Side-chain preferences of a minibinder against RsfS

A tryptophan on a strand, with a leucine close by and a tyrosine on a neighboring helix, marks the binding site on ribosomal silencing factor RsfS from Candidatus Glassbacteria. An 82-residue minibinder meets this surface mainly through its second and third helices. All structures and binding effects here are computed, and none has been tested experimentally.

Target sequence: MAGKRKPKGKLSDRKIRELVFSAGECCLEKKADEVVVLDLRKISDMTDYFLIAGGYTDIHVRAVAGHVMEALESRHKLTPWHVEGLEHGRWVLVDYVDFVVHVFQSETRKFYQLERLWSDARSYEIKDEEPLPGNKN

Starting binder: MEYESNEEFIEYVEKFIEELERGDPGLPAKILKELFKRFKEIYKEFEESEGSEESEELKEQLEFLRELLEAFIRFLEYRRRQ

A model of the two together, with the target as the first chain:
């Protein structure tokens, strides 16, 4: 019986981290809400990282997920292994094996307290940081 | 999915979780169990609402949670095929 083999990551931990944070920046480029990277390496064998992002509508959720896929392909030649939920745009799941991108509608995320599901993971928020050159008007 | 009633759906998800826990019960099982717990809680409230205005809100919540559960189950099934 051919055992299910998870593709072995040939990528270094540093490269995987670079890719997942790049995906997070792509979410911000499409104005995603509350973009977060979760480090799962100590709590799950399923994947190394989750990237979580919010959108306001099903259209927005699909746009965020689609942009991530287009950008990672063009910039890093990385395509998803599997995608779920894109058609409905309520919870889009883009599986890159070493990390998984989740794009939810933001109100769903808050109403169902979905963040509790991964409260054990170390998290890193990705924000649009304005340059801080100390300019005051 | 091959189930029509919420009870049939509940039975299916219970069996899926049992199988998942035997294999690799880490974070995926935790996520699925928490979503499923919320579904069952809302389902119980829905049955007790007896056609009140709350009943329609609860129905919408059940439909949404079912779609979330189904999407996550399909994701896990796809990984299992590899």
């Amino acid at each position: 019986m051919a055992g299910k083999r998870k593709p072995k990551g040939k990528l270094s931990d540093r490269k995987i981290r670079e890719l997942v944070f790049s995906a997070g920046e792509c979410c911000l480029e499409k104005k995603a809400d509350e973009v977060v990277v979760l480090d799962l390496r100590k709590i799950s064998d399923m994947t190394d990282y989750f990237l979580i992002a919010g959108g306001y509508t099903d259209i927005h959720v699909r746009a965020v997920a689609g942009h991530v896929m287009e950008a990672l392909e063009s910039r890093h030649k990385l395509t998803p292994w599997h995608v779920e939920g894109l058609e409905h745009g309520r919870w889009v799941l883009v599986d890159y094996v070493d990390f998984v991108v989740h794009v939810f509608q933001s109100e769903t995320r808050k109403f169902y307290q979905l963040e509790r599901l991964w409260s054990d993971a170390r998290s890193y928020e990705i924000k649009d940081e304005e340059p801080l050159p100390g300019n005051k008007n | 999915m091959e189930y029509e009633s919420n009870e049939e759906f509940i039975e299916y998800v219970e069996k899926f979780i049992e199988e998942l826990e035997r294999g690799d019960p880490g974070l995926p099982a935790k996520i699925l169990k928490e979503l499923f717990k919320r579904f069952k809680e809302i389902y119980k409230e829905f049955e007790e609402s007896e056609g009140s205005e709350e009943s329609e809100e609860l129905k919408e919540q059940l439909e949404f949670l079912r779609e979330l559960l189904e999407a996550f189950i399909r994701f896990l099934e796809y990984r299992r095929r590899q």

Each round mutates the parent sequence, the best binder so far. Mutated residues belong to the binder, and the partners they touch belong to the target.

Round 1 combines L27F, where Leu27 in helix 2 rests on Leu40 and Ser44, with R80P, where Arg80 in helix 3 has no lasting partner. Predicted binding parallels the parent sequence. Phe27 reaches Leu40, Ile43, Phe50 and Trp118, and Pro80 meets Trp81 and Val97. However, the binder shifts and loses packing on the target's Trp91 and Met46, perhaps canceling the gains.

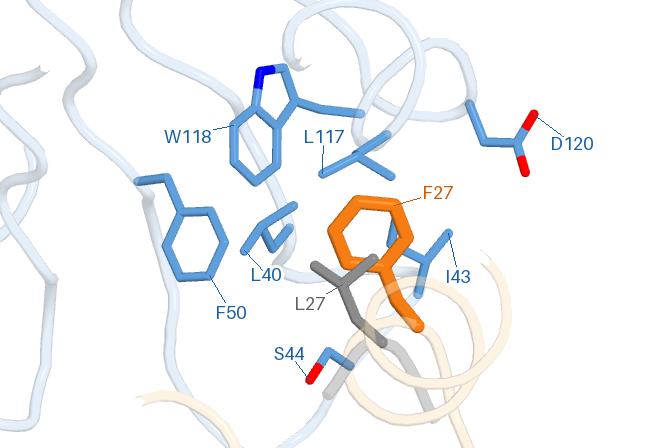
L27F near Leu40, Ile43, Phe50 and Trp118, with the old side chain gray, the new one orange and target residues blue. Only one of the repeated predictions is pictured each time, with dashes for its possible hydrogen bonds; the text follows the consensus of the predictions, so the two can differ.

Round 2 pairs R80K, at that unengaged position, with Q82R, where the terminal glutamine lies against Trp81. Were the binder to adopt both, no change in binding would be expected. Lys80 stays unengaged and Arg82 keeps Trp81, suggesting a permissive chain end.

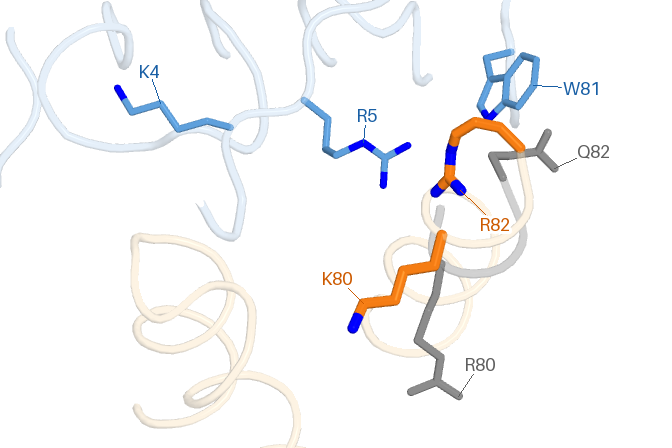
Q82R and R80K near the target's Lys4, Arg5 and Trp81.

In round 3, K30N replaces a helix 2 lysine paired with Asp120, and Y78T a helix 3 tyrosine lying on Trp81 and His82. The variant should bind about as well as the parent sequence in the model. The salt bridge disappears and Thr78 keeps only Trp81, but new packing elsewhere, on the target's Ile43, Trp91 and Tyr112, may compensate.

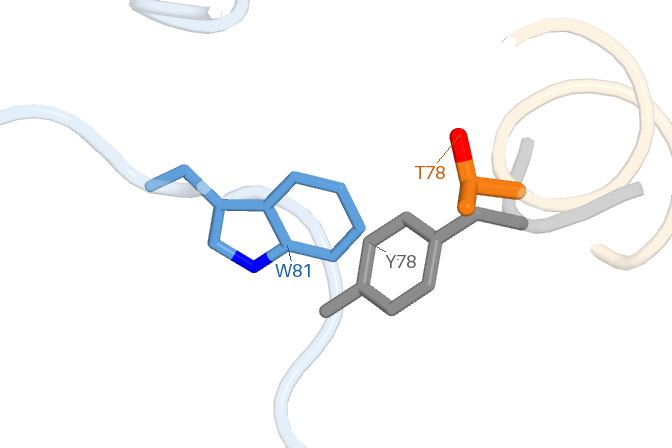
Y78T beside the target's Trp81, with the old binder laid onto the new pose.

Round 4 introduces L35M and R79Y. Leu35 touches Trp91 and Leu117, while Arg79 contacts Trp81, pairs with Asp95 and hydrogen-bonds to the backbone of Met46 and Val97. Predicted binding falls below that of the parent sequence. No reliable placement emerges; tyrosine's lack of positive charge is a plausible but unproven cause.

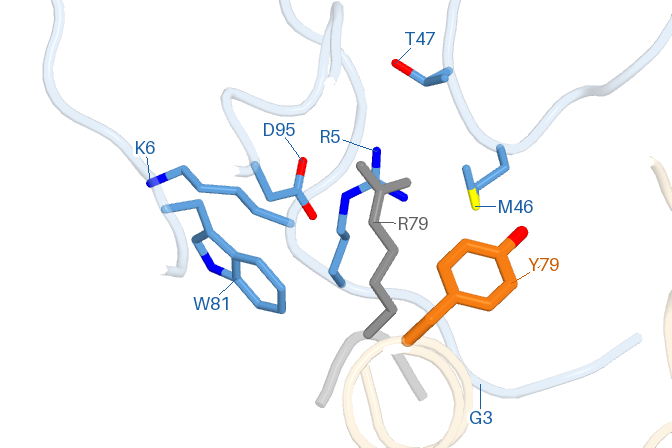
R79Y near the target's Met46, Thr47, Trp81 and Asp95.

Round 5 brings F64Q, where Phe64 in helix 3 contacts Arg90, Thr108 and Tyr112, and Y78F, over Trp81 and His82. With both, a large improvement in binding is predicted, and this variant becomes the parent sequence. Gln64 retains Arg90 and Phe78 both partners, while the binder's Glu67 gains His88 and its Leu68 gains Thr108. Glutamine may suit this partly polar patch and let neighbors settle, though the mutations' contributions cannot be separated.

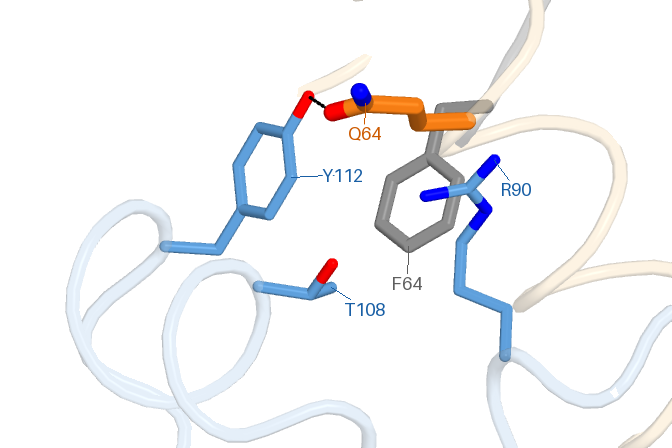
F64Q beside the target's Arg90, Thr108 and Tyr112.

Round 6 tests L68W, where Leu68 nestles among Arg90, Trp91, Thr108 and Tyr112, with F78V, over Trp81 and His82. The variant is expected to bind far less tightly than the parent sequence. Trp68 trades Arg90 for Phe104 and Leu114, Val78 keeps its partners, and the binder's Leu27 loses Phe50. The bulky indole may disturb the fit despite touching more.

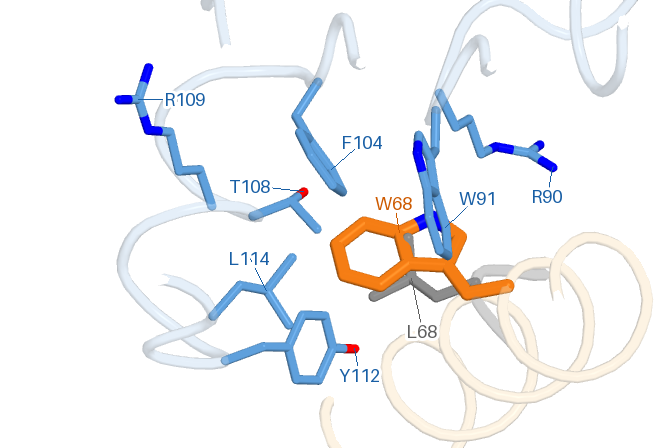
L68W among the target's Arg90, Trp91, Phe104, Thr108, Tyr112 and Leu114.

Round 7 joins L76M, where Leu76 grazes Met46, with F78Q, again over Trp81 and His82. Modeled binding falls far short of the parent sequence. Met76 settles on Met46, but both Gln78 and the binder's Gln82 lose Trp81. Uncovering that tryptophan may be the cost.

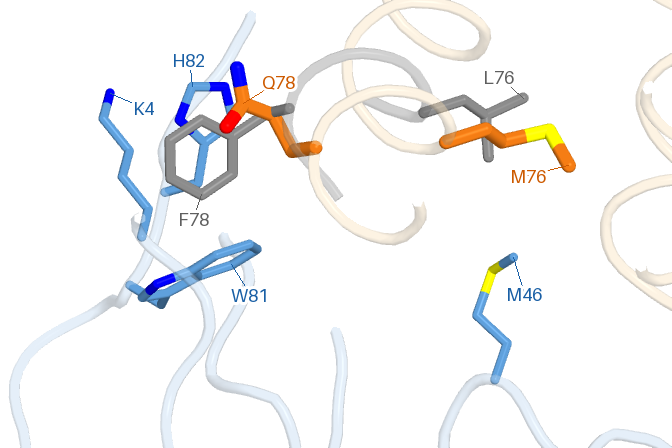
F78Q and L76M near the target's Met46, Trp81 and His82.

In round 8, K30D replaces the partner of Asp120, and Q61I a helix 3 glutamine that brushes Phe111 and Tyr112. Together they would bring a predicted loss of binding. Neither new residue holds a contact. Since neutral asparagine was tolerated at 30, repulsion from Asp120 is a likelier cause than the missing salt bridge, though Ile61 may contribute.

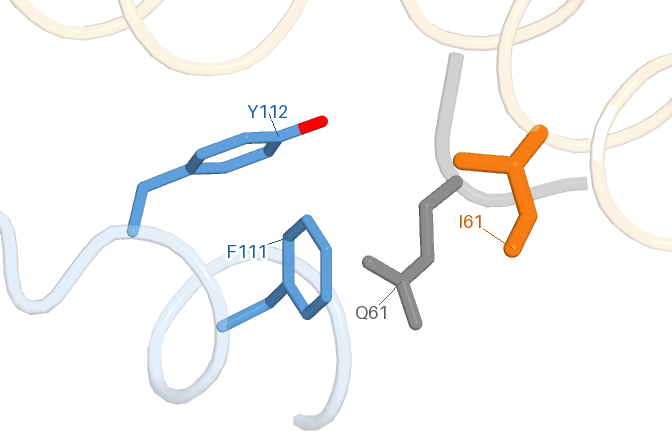
Q61I near the target's Phe111 and Tyr112.

Round 9 revisits L27F, with Leu27 now on Leu40 and Phe50, and adds A71T, where Ala71 in helix 3 scarcely reaches Glu84 and Leu93. The variant is predicted to bind more tightly and becomes the parent sequence. Phe27 adds Ile43 and Trp118, Thr71 rests on Glu84, and the binder's Glu67 gains packing on Arg90. The ring probably fills the hydrophobic patch better, though its neutral showing in round 1 leaves the credit uncertain.

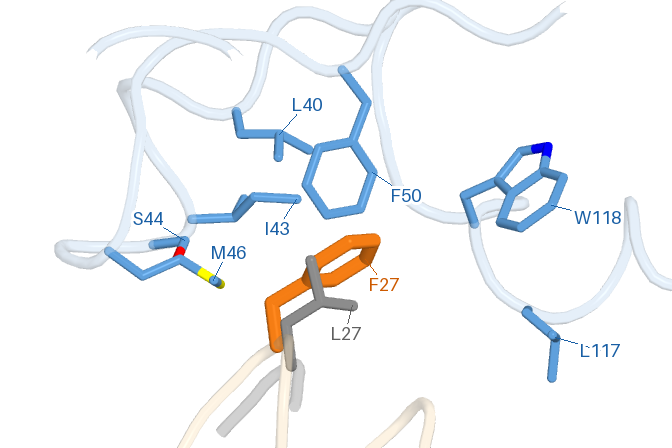
L27F among the target's Leu40, Ile43, Phe50 and Trp118.

Round 10 introduces D24P, at a loop aspartate near the like-charged Asp45, and F72P, where Phe72 covers Trp91 and Leu93. The variant underperforms the parent sequence in the model. Pro24 merely skims Asp45, Pro72 loses Leu93, and the binder's Phe27 leaves Leu40 and Ile43. Proline probably distorts helix 3, outweighing any relief of repulsion.

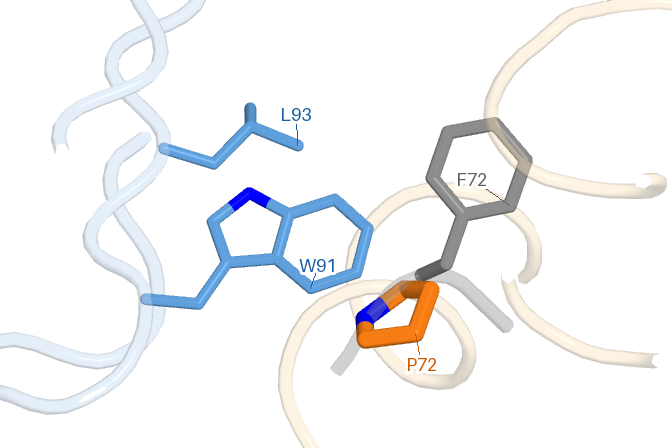
F72P beside the target's Trp91 and Leu93.

Round 11 pairs E34K, where Glu34 in helix 2 leans on Leu117, with Q82N, beside Trp81. Adopting them would leave predicted binding essentially unchanged. Both contacts persist, and Lys34 hydrogen-bonds to the Arg116 backbone. Position 34 apparently accepts a long side chain of either charge.

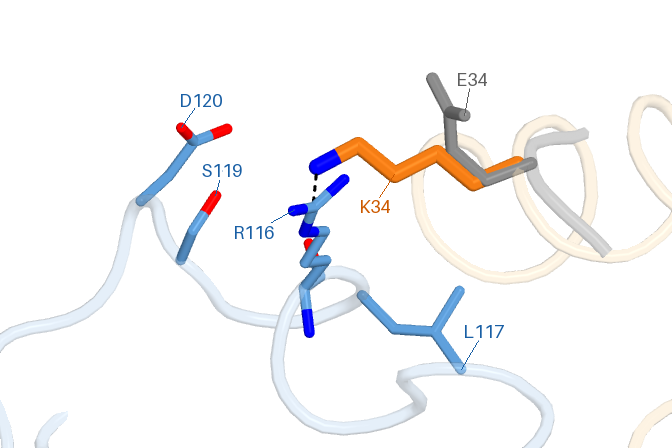
E34K near the target's Arg116, Leu117 and Asp120.

Round 12 combines Q82N, again beside Trp81, with F75V, where Phe75 in helix 3 spans Met46, Leu93, Asp95 and Val100. The variant is expected to bind less tightly than the parent sequence. Asn82 keeps Trp81, but Val75 reaches only Glu84 and Leu93. As Q82N was tolerated before, an underfilled pocket is the likely explanation.

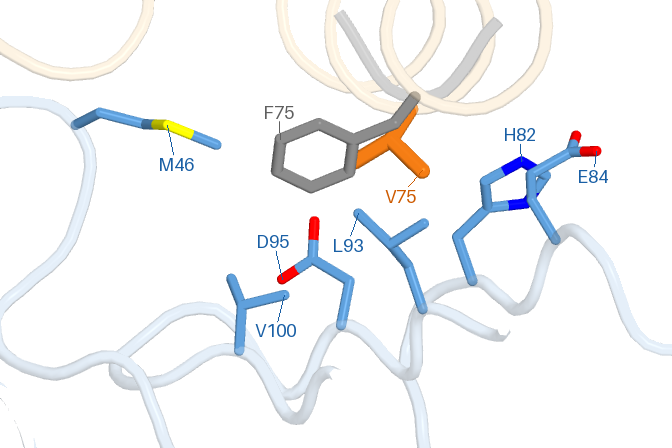
F75V among the target's Met46, Glu84, Leu93, Asp95 and Val100.

Round 13 makes G26N, at a loop glycine without a regular partner, and R38I, where Arg38 in helix 2 grazes Tyr112. Computed binding matches the parent sequence. Asn26 finds no partner and Ile38 stays marginal, so both positions seem peripheral.

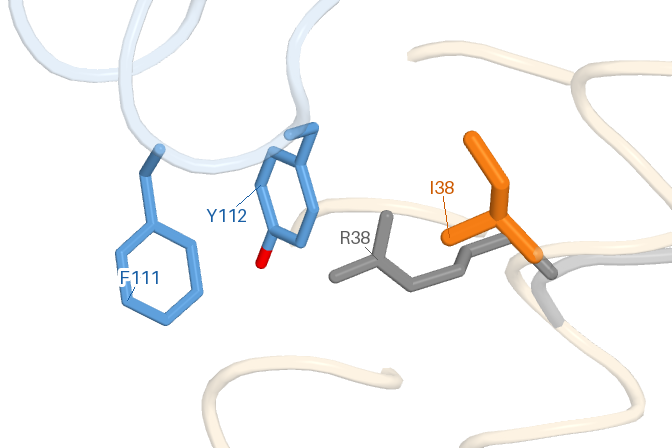
R38I near the target's Phe111 and Tyr112.

Round 14 pairs E34K, on Leu117, with F75V, in the pocket by Met46 and Val100. The expected result is a loss of binding. Lys34 keeps Leu117 and forms a salt bridge with Asp120, while Val75 again touches only Glu84 and Leu93. The added ion pair apparently cannot replace the ring.

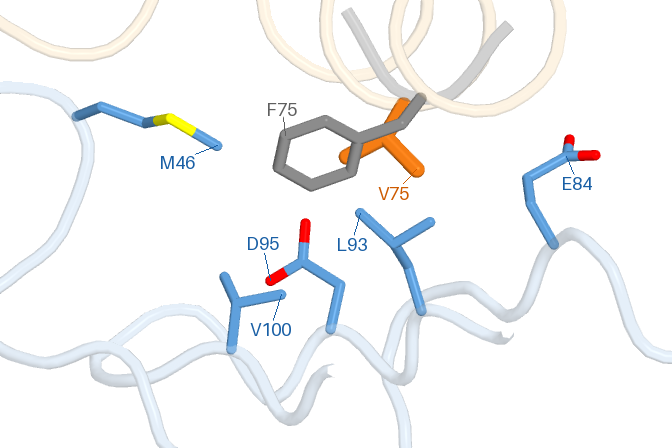
F75V near the target's Met46, Glu84, Leu93 and Val100.

Round 15 joins R38I, at the edge of Tyr112, with Q82N, on Trp81. The variant should equal the parent sequence in predicted affinity. Ile38 remains marginal and Asn82 adds Lys4, again suggesting tolerant positions.

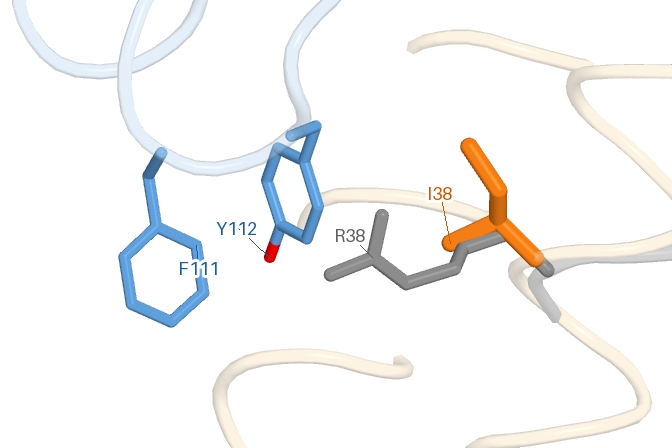
R38I beside the target's Phe111 and Tyr112.

Round 16 tests L65F and R74Y in helix 3, where Leu65 touches Tyr112 and Arg74 touches Glu84. Modeled binding is weaker than for the parent sequence. Both rings keep those partners, but the binder's Ile31 loses Leu117, and its Glu67 and Leu68 lose packing on Arg90. The added bulk may displace these neighbors.

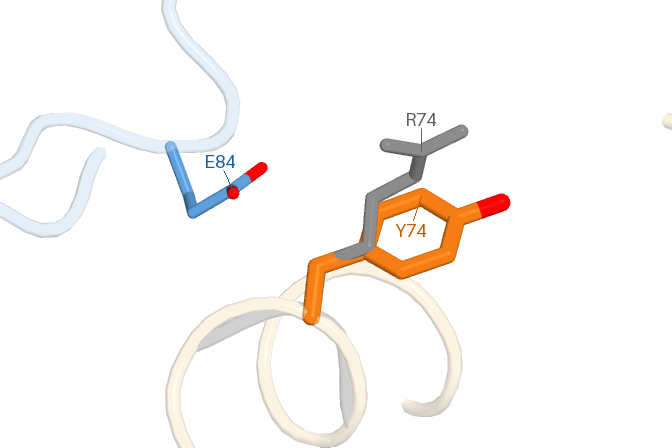
R74Y beside the target's Glu84.

Round 17 applies F75K, in the pocket by Leu93 and Val100, and R79M, at the arginine bound to Asp95 and the nearby backbone. A large loss of binding is predicted. The variant finds no dependable placement, plausibly because charge enters a mostly hydrophobic pocket while leaving a site that favors it.

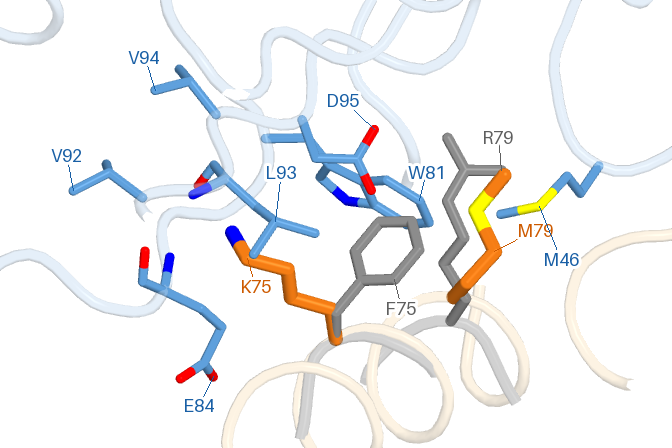
F75K and R79M near the target's Met46, Trp81, Leu93 and Asp95, with the variant laid onto the earlier design's pose.

Round 18 makes R74H, against Glu84, and R79K, opposite Asp95. The variant is expected to bind as well as the parent sequence. His74 keeps Glu84, and Lys79 preserves the salt bridge and the hydrogen bond to the Val97 backbone. Positive charge at 79 seems to matter more than arginine itself.

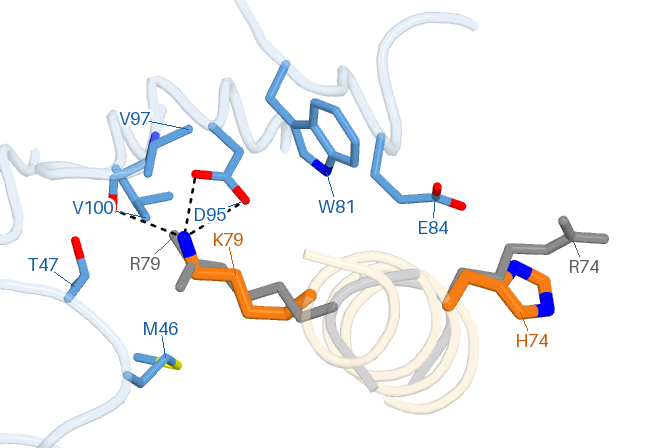
R79K and R74H near the target's Met46, Glu84, Asp95 and Val97.

The best design comes from round 9. It carries L27F, F64Q, A71T and Y78F, and is predicted to bind far better than the starting binder.

Final binder: MEYESNEEFIEYVEKFIEELERGDPGFPAKILKELFKRFKEIYKEFEESEGSEESEELKEQLEQLRELLETFIRFLEFRRRQ

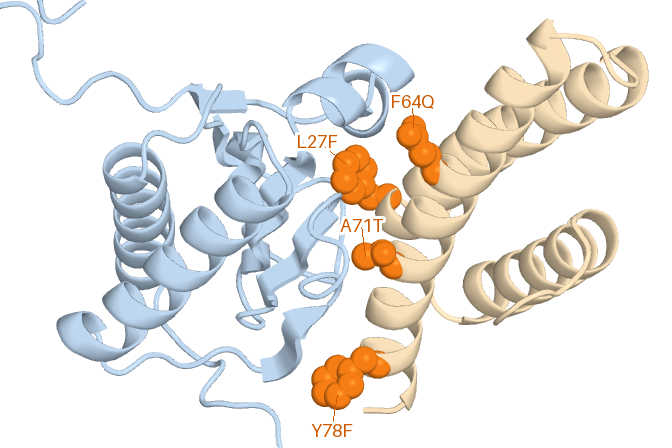
The final complex, with the target pale blue, the binder pale orange and side chains that differ from the start as orange spheres.

The predictions favor a hydrophobic binder core: Phe27 against the target's Phe50 and Trp118, Leu68 and Phe72 against Trp91, Phe75 against Met46, Leu93 and Val100, and Phe78 against Trp81. Around it they favor polar Gln64 and Glu67 beside the target's Arg90, Thr71 beside Glu84, and arginine or lysine at 79 for Asp95. Binder positions 26, 34, 38, 80 and 82 appear tolerant. Although paired mutations blur individual causes, the models argue against a small or charged residue at 75, an uncharged one at 79, glutamine at 78, aspartate at 30, proline at 72, and extra bulk at 65 or 68.